Nanobody substitutions against a DUF982 protein from Achromobacter

A tryptophan sits in one helix of the target, a DUF982 domain-containing protein from Achromobacter, with a phenylalanine beside it and a short loop just beyond. The binder is a nanobody (VHH). Nothing here is measured: all structures and binding effects are computational predictions.

Target sequence: MRSIPHADAIAFRGQLASFEFPSTARDARQAARTWFEAAPDMSPAQYRDQLFIEHCKGKADSPLERRIRRDAFKQAFALAMGHIVVEEARLHALPA

Starting nanobody: EVQLVESGGGLVQAGGSLRLSCVASGIILSPLGQAWYRQPPGNERDWVATITRRGLRYADSVKGRFTVSRDNAKNTLYLQMNSLEPEDTATYYCWDRLRDIWGQGTLVTVSS

Folding the sequences together gives this model.
Amino acid sequence: MRSIPHADAIAFRGQLASFEFPSTARDARQAARTWFEAAPDMSPAQYRDQLFIEHCKGKADSPLERRIRRDAFKQAFALAMGHIVVEEARLHALPA
Amino acid sequence: EVQLVESGGGLVQAGGSLRLSCVASGIILSPLGQAWYRQPPGNERDWVATITRRGLRYADSVKGRFTVSRDNAKNTLYLQMNSLEPEDTATYYCWDRLRDIWGQGTLVTVSS
């Protein structure tokens, strides 16, 4: 089992969402948009998890870094989906 | 509580028609679309049709015979099935794409 976070790892995790994972958030937002626009025959969660695997190809993450990156990807994907839902509701104001 | 409930299944002769309904309760059907799937006896669940803002899509096996529609005022998804064949025999499920929730299913049996 890889080591549990110590003080430096905790500080690293606390900063990851703000600085070191902008490409992760960007790829997650793009994945949500693509799911909406391409309308694949899978749930948003299934698609998200597929695209996270692709996003991580070539990255040498520790287990802790991978968990933090996964959480960042999931959070950014969920926020993007929420924005899409609101945008669609406005475009179809009071869909009967 | 949140659920999707299918109805309208039953026994019908080949060549006949049925209309299935899927009523959402506890939520409004998502603006990001819904789908119908079916599971023939002893087989895996197969995609039938999808309705989204982008349009309607149908499996090749049902094109021209089945029509999916949605009534927002009744919070209901429909599947109109015409020219039914014994191969259409299955339990039919509705699915809300955004929320990844499924109904309990309604059985359609097509006899020759």
């Amino acid at each position: 089992m890889r080591s549990i976070p110590h003080a430096d790892a905790i500080a690293f995790r606390g900063q990851l969402a703000s600085f070191e994972f902008p490409s992760t958030a960007r790829d997650a937002r793009q994945a949500a948009r693509t799911w909406f626009e391409a309308a694949p025959d899978m749930s948003p969660a299934q698609y998200r998890d597929q695209l996270f695997i692709e996003h991580c190809k070539g990255k040498a993450d520790s287990p802790l870094e991978r968990r933090i990156r996964r959480d960042a990807f999931k959070q950014a994907f969920a926020l993007a989906m929420g924005h899409i839902v609101v945008e669609e509701a406005r475009l179809h104001a009071l869909p009967a | 509580e949140v659920q999707l409930v299918e109805s309208g299944g039953g026994l019908v002769q080949a060549g006949g028609s049925l209309r299935l309904s899927c009523v959402a309760s506890g939520i409004i059907l998502s603006p990001l679309g819904q789908a119908w799937y079916r599971q023939p006896p002893g087989n895996e669940r197969d995609w039938v049709a999808t309705i989204t803002r982008r349009g309607l899509r149908y499996a090749d096996s049902v094109k021209g015979r089945f029509t999916v529609s949605r009534d927002n005022a009744k919070n209901t998804l429909y599947l109109q099935m015409n020219s039914l064949e014994p191969e259409d025999t299955a339990t039919y499920y509705c699915w809300d794409r955004l929320r990844d929730i499924w109904g309990q299913g309604t059985l359609v049996t097509v006899s020759s």

Numbering is sequential along each chain and follows no antibody scheme. Substitutions are always in the binder, and each design is compared with the parent, the best design so far. The first parent is the starting nanobody, which has no reliable modelled position on the target.

Design 1 tests T52V+R53K+R57P+W95D. Predicted verdict: loss. Three substitutions fall in CDR2, and the fourth trades a CDR3 aromatic for an acid. Neither parent nor variant docks convincingly, so contacts cannot explain the result.

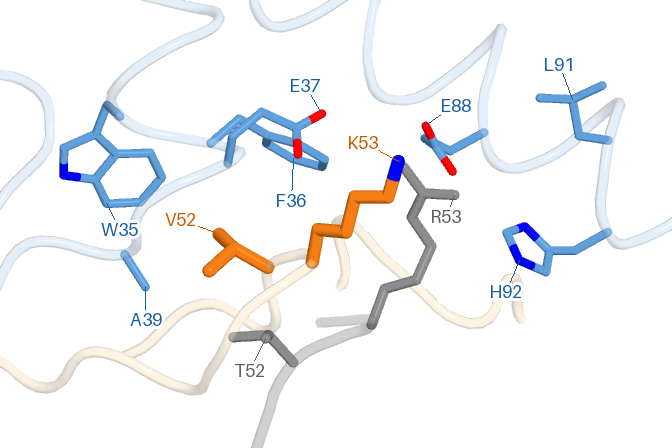
R53K and T52V with target W35, F36, E37, A39, E88, L91 and H92; in close-ups, old side chains are gray, new ones orange and target residues blue. The close-ups each come from a single predicted structure, whose polar contacts are dashed; a bond that most other predictions lack is treated as absent in the text.

P31Y+R97L yields a binder predicted to grip the target less firmly than the parent. It adds an aromatic to CDR1 and removes a positive charge from CDR3. The placement stays uncertain, and the starting nanobody remains the parent.

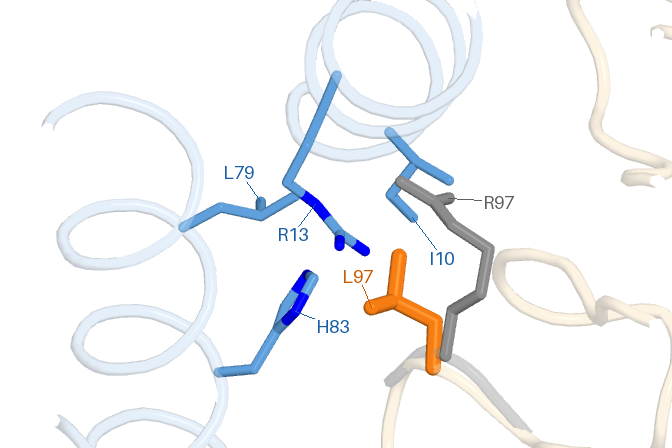
R97L with target I10, R13, L79 and H83, the old binder laid onto the new pose.

Predicted binding after P31L+L32F is stronger. A defined pose now appears. In CDR1, L31 rests against target E88 and H92, while F32 reaches target W35, F36, I84, V85 and E88. That patch joins two helices and is mostly nonpolar, so burying it under hydrophobic side chains plausibly anchors the loop. The substitutions share the credit, and this design becomes the parent.

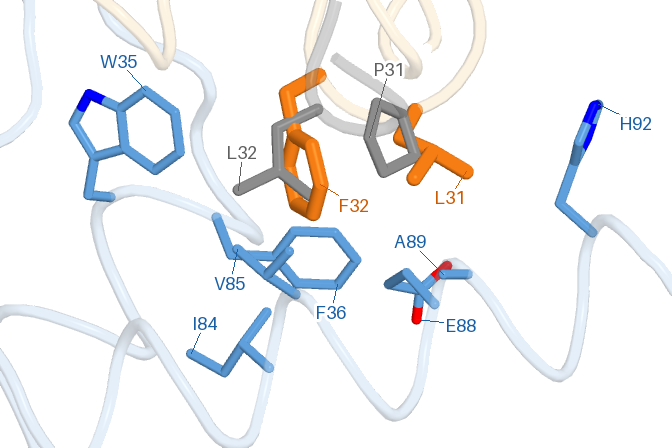
L32F and P31L with target W35, F36, I84, V85, E88, A89 and H92.

L56I+L98Y comes out as a predicted loss. In the parent, L56 in CDR2 makes no lasting contact, and L98 in CDR3 lies against target W35 and V85. The variant has no dependable pose, which leaves it unclear whether the branched isoleucine or the larger tyrosine is responsible. Neither is kept.

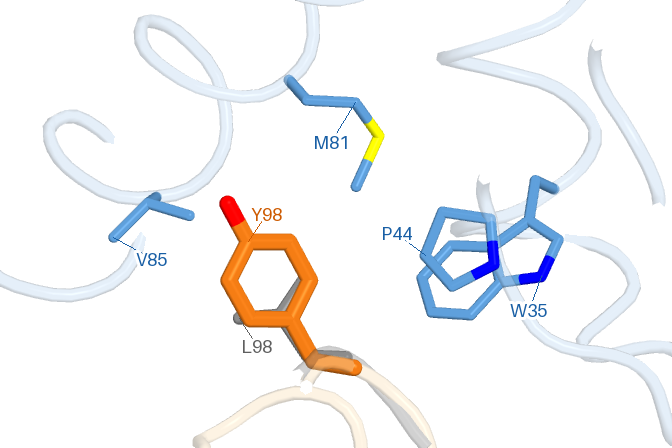
L98Y with target W35, P44, M81 and V85.

F32L+R54M+G55L+L98Y gives a binder expected to hold the target more firmly. L32 keeps most of the phenylalanine's partners, giving up target I84. Y98 retains target W35 and V85 and extends to P44 and M81, a nonpolar surface suited to a broad ring. In CDR2, R54 lay on target A38 and A39; L55 now covers those alanines where glycine offered no side chain, and M54 meets target F36 and E37.

The neighbours adjust too. Binder R53 leaves target F36 and forms a salt bridge with E88, binder R57 hydrogen-bonds to the backbone of target A38 and A39, and binder T52 loses its packing on A39. No single substitution can be credited, but L98Y, part of the previous loss, is evidently acceptable in this company. All four enter the parent.

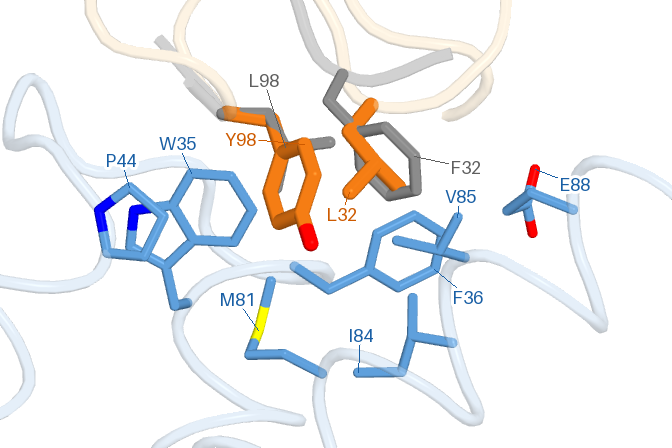
F32L and L98Y with target W35, F36, P44, M81, I84, V85 and E88.

Modelled binding after L31P+M54R+L55R+Y98F is weaker. P31 keeps target E88 but loses A89, and F98 keeps target M81 and V85 but loses W35 and P44. R54 gains a salt bridge to target E88, yet R55 only grazes the alanines that leucine covered, and binder R57 loses its bond to the A38 backbone. The new salt bridge, and added packing of binder R53 on target L91, apparently do not repay these losses.

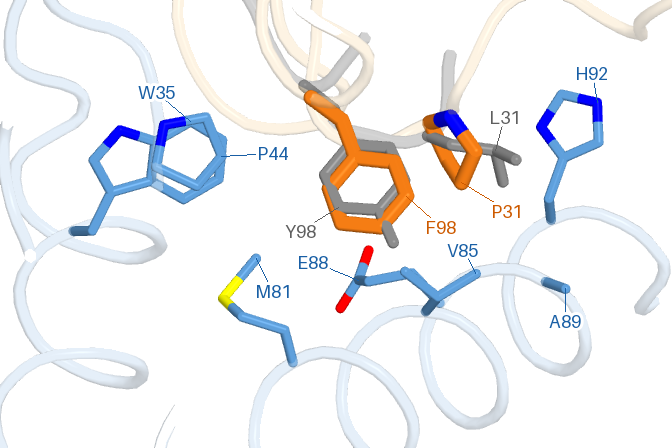
Y98F and L31P with target W35, P44, M81, V85, E88, A89 and H92.

The next design is L31P+M54R+L55R+Y98L. Predicted verdict: loss. P31 touches target E88 and L94, while L98 reaches only target V85. R55 finds the backbone of target E37, and R54 again pairs with E88 but also comes near target R33, a possible repulsion. Binder R57 and R97 lose their backbone bonds to target A38 and P40, respectively. The three substitutions shared with the previous design fare poorly with either residue at 98.

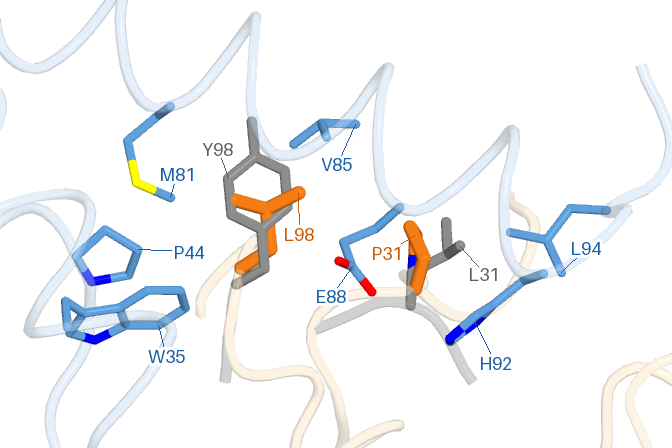
Y98L and L31P with target W35, P44, M81, V85, E88, H92 and L94.

T50D+L55I+R97F+Y98I yields a binder predicted to grip far less firmly, and no trustworthy pose survives. In the parent, T50 skirts target A39 and D41, so an aspartate there could face a like charge. Binder R97 lies along target W35 and A39 and donates a hydrogen bond to the P40 backbone, which a phenylalanine side chain cannot do. The isoleucines also reshape two packing positions, so the cause is not isolated.

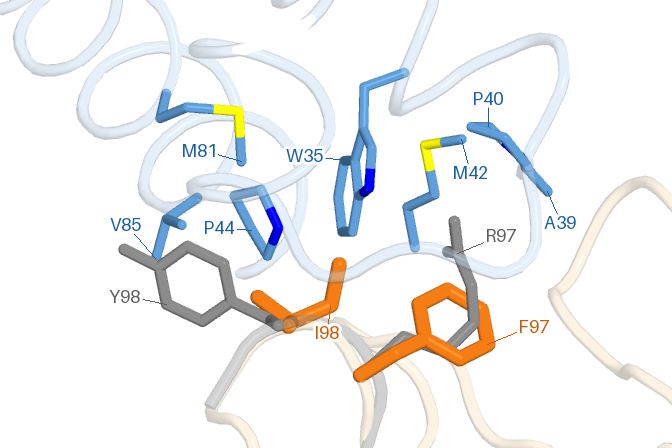
R97F and Y98I with target W35, A39, P40, M42, P44, M81 and V85, the variant laid onto the earlier design's pose.

Computed binding after L31A+Y98F is about the same. A31 touches target E88 and H92 in place of E88 and A89, and F98 keeps all the tyrosine's partners, although binder R57 loses its bond to the target A39 backbone. Unless the substitutions offset each other, the ring at 98 matters more than its hydroxyl, and 31 can be small. The parent stays.

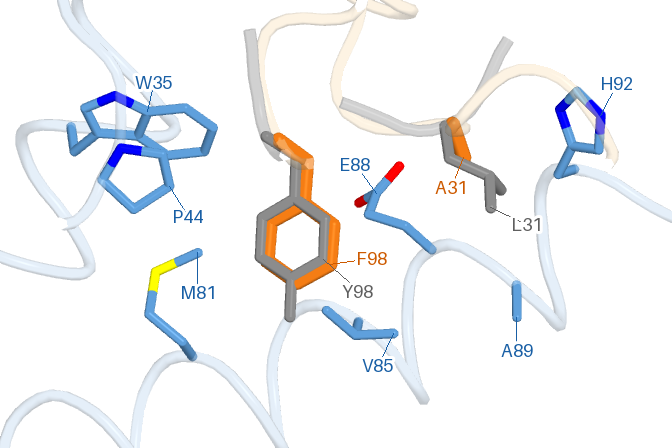
Y98F and L31A with target W35, P44, M81, V85, E88, A89 and H92.

L56I+R99L registers as a large predicted gain. Neither position, in CDR2 and CDR3 respectively, touches the target consistently before or after, so contacts do not explain it. An effect on the shape of the loops is possible but untested, and neither substitution is tried alone. Both are carried into the new parent.

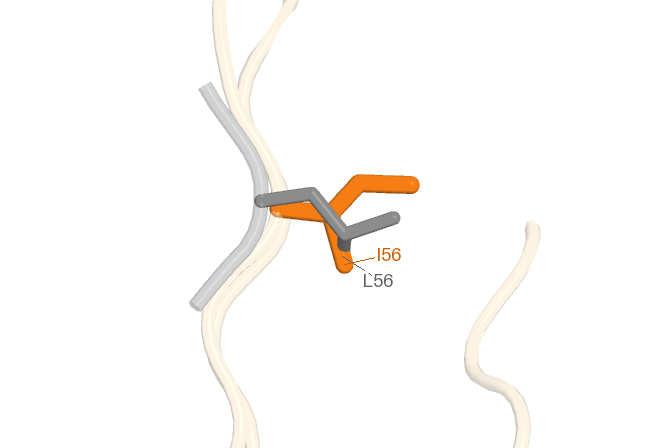
L56I, with no target residue close enough to be drawn.

With L32K+T52N+R53L+D100K, the expected grip is much looser than the parent's. The model no longer settles on a pose. Lysine puts a charge where L32 sat among target W35, F36 and I84, and leucine cannot replace the salt bridge from R53 to target E88. D100K reverses a charge beside target S43, while T52 had only brushed target A39. The first two are the likeliest culprits on chemical grounds, though all four change together.

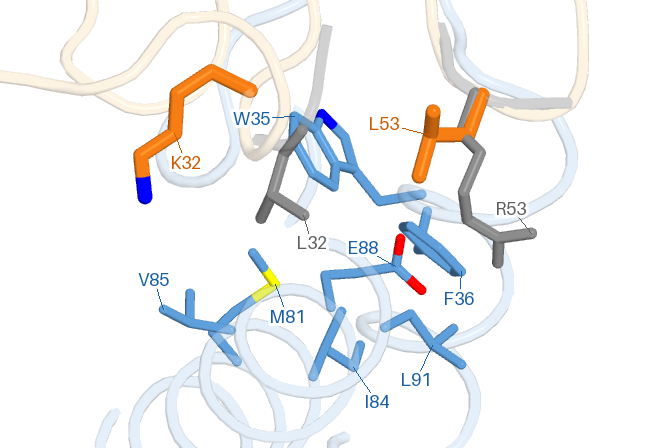
L32K and R53L with target W35, F36, M81, I84, V85, E88 and L91, the variant laid onto the earlier design's pose.

Predicted binding after L29T+Y98L is weaker. In CDR1, L29 only grazed target H92, and threonine makes no persistent contact. The larger change is at 98: tyrosine spans target W35, M81 and V85 in this parent, whereas leucine reaches V85 alone. The same shrinkage occurred in design 7, which suggests that this surface is better covered by a ring.

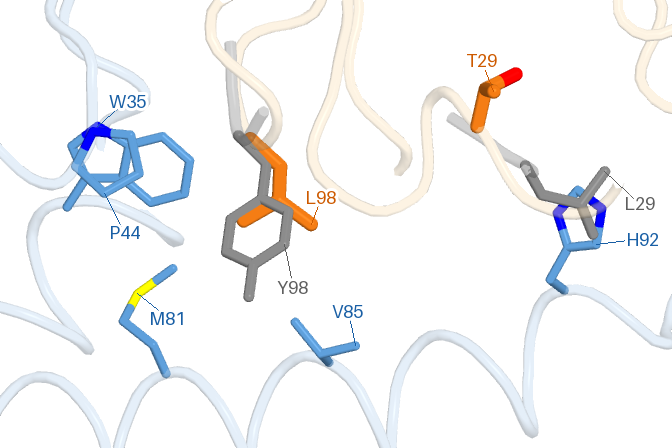
Y98L and L29T with target W35, P44, M81, V85 and H92.

For L29K+R97A, the predicted verdict is a large loss. The binder adopts a different pose, with K29 making no stable contact and A97 against target V85. Gone are the arginine's packing on target W35 and A39 and its hydrogen bond to the P40 backbone. Since L29 was peripheral, R97 probably helps fix the orientation, its long stem supplying packing and its tip the polar bond.

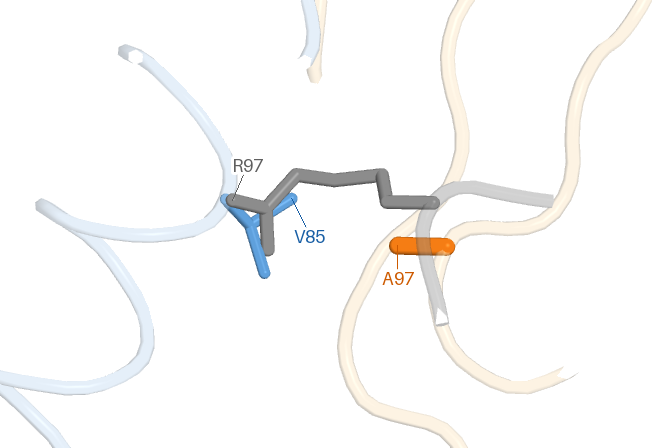
R97A with target V85, the old binder laid onto the new pose.

M54R+Y98F produces a binder computed to hold on far less firmly. F98 keeps target W35, M81 and V85. R54 keeps target F36, loses E37 and forms a salt bridge with E88, so the contacts alone give little warning. Y98F was part of a neutral design on the previous parent, which points suspicion at M54R. Binder R53 already pairs with target E88, and an adjacent arginine may add more crowding of charge than attraction.

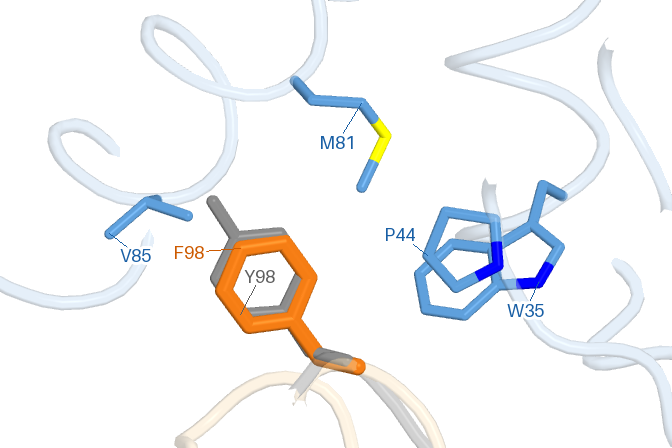
Y98F with target W35, P44, M81 and V85.

Modelled binding after L31T+D100P is much weaker, and the placement becomes unreliable. L31 had covered target E88, A89 and H92, and D100 lay against target S43. Threonine is shorter and more polar than leucine, but alanine at 31 seemed tolerated earlier, so size alone is an unlikely reason. Branching near the backbone at 31, or a proline constraining CDR3, could be responsible.

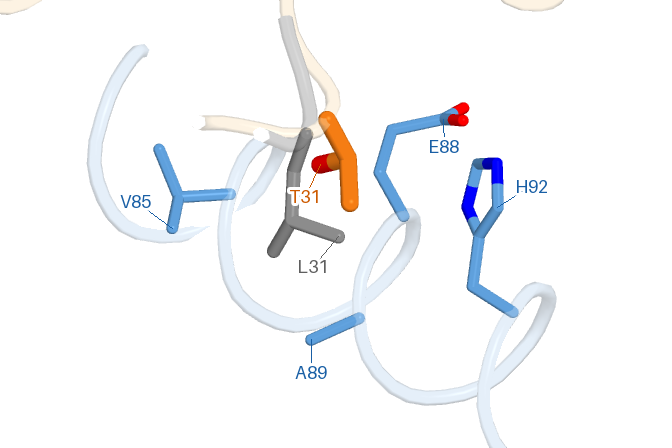
L31T with target V85, E88, A89 and H92.

L31I+L55W is a large predicted loss. No credible pose remains to inspect. Isoleucine keeps the hydrophobicity of L31 but, like threonine, branches next to the backbone, which may fit poorly against the target helix at E88 and A89. Tryptophan may also be too bulky where L55 rested on target A39.

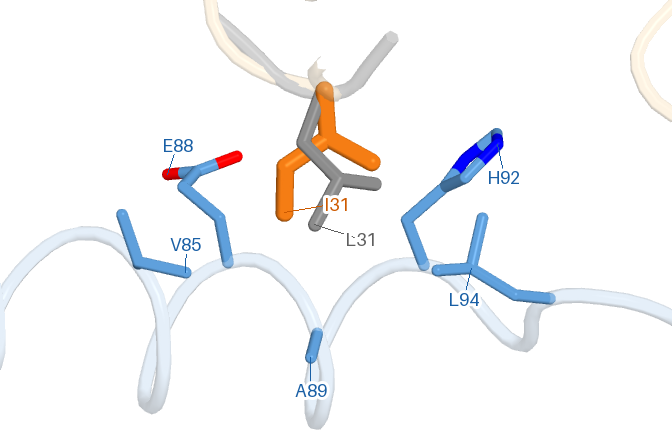
L31I with target V85, E88, A89, H92 and L94.

L32Y+R97W yields a binder whose predicted grip is far weaker than the parent's. Here too the docking is unresolved. Phenylalanine fitted at 32 in an earlier parent, so a ring is not excluded, but tyrosine would bring a hydroxyl to the nonpolar patch at target W35, F36 and I84. Tryptophan at 97 is unlikely to reproduce the arginine's reach to the target P40 backbone.

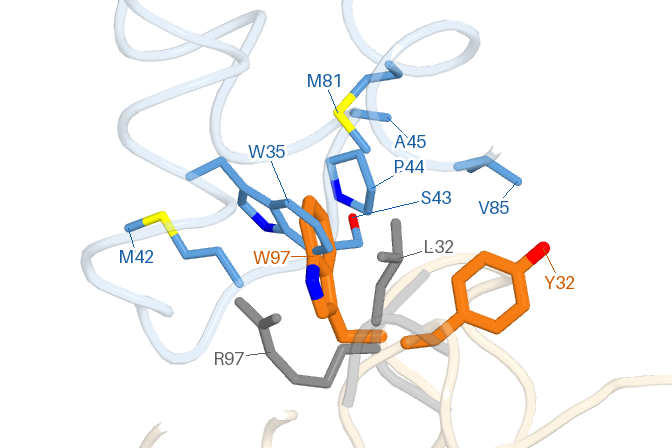
R97W and L32Y with target W35, M42, S43, P44, A45, M81 and V85, the variant laid onto the earlier design's pose.

Expected binding after L29Y+L31Y+R53N+Y98W is much weaker. Y29 has no regular partner, while Y31 adds target L94 and W98 adds target P44 to the existing contacts. N53 replaces the salt bridge to target E88 with a hydrogen bond and touches H92 instead of L91. Binder L32 also loses target I84 and E88. The bigger rings reach more residues, but plausibly at the cost of how closely the centre fits.

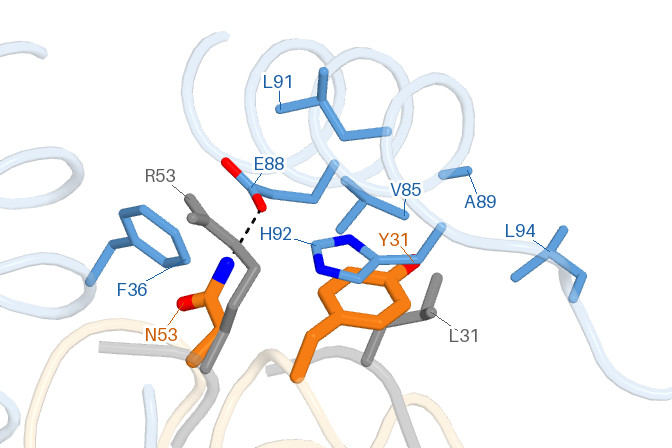
L31Y and R53N with target F36, V85, E88, A89, L91, H92 and L94.

The best design overall is design 10, which differs from the start by P31L+R54M+G55L+L56I+L98Y+R99L, with position 32 back at leucine. It is predicted to bind far better than the starting nanobody, although confidence in its modelled interface is only moderate.

Final sequence: EVQLVESGGGLVQAGGSLRLSCVASGIILSLLGQAWYRQPPGNERDWVATITRMLIRYADSVKGRFTVSRDNAKNTLYLQMNSLEPEDTATYYCWDRYLDIWGQGTLVTVSS

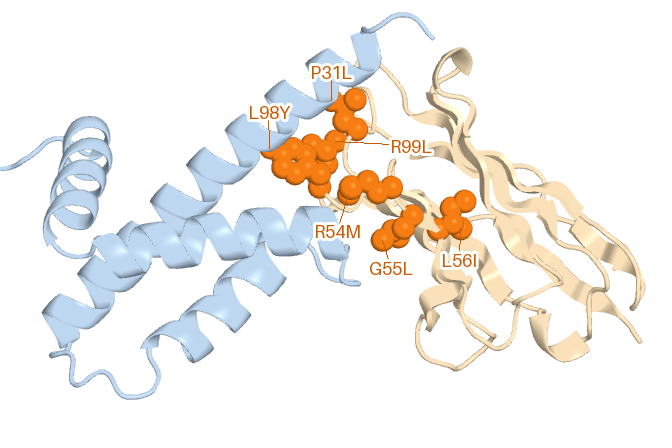
The whole final complex, with the target in pale blue, the binder in pale orange and side chains that differ from the start as orange spheres.

The predictions favor a binder that surrounds target W35 and covers the nonpolar faces of the helices there. That means a hydrophobic residue at binder 32, here leucine, against target W35, F36 and I84, and a tyrosine or perhaps phenylalanine at 98 over target W35, M81 and V85. Leucine suits 31 beside target E88, A89 and H92, with alanine apparently tolerated. Methionine at 54 and leucine at 55 cover target F36, E37 and A39. I56 and L99 are favored as a pair, for reasons the contacts do not reveal.

Around this core, the models favor arginines with distinct partners: binder R53 for target E88, R57 for the backbone of A38 and A39, and R97 for the backbone of P40. Binder framework Y37 hydrogen-bonds to target D41, binder W95 lies on target M42 and S43, and binder D100 touches S43, though their separate contributions are unknown.

The predictions disfavor replacing R53 or R97, returning arginine to 54, putting charge or a hydroxyl at 32, branching near the backbone at 31, adding arginine or tryptophan at 55, and shrinking 98 to an aliphatic side chain. Each warning rests on combined substitutions and is therefore provisional. In these models, an extra salt bridge or a larger ring does not by itself make a better design.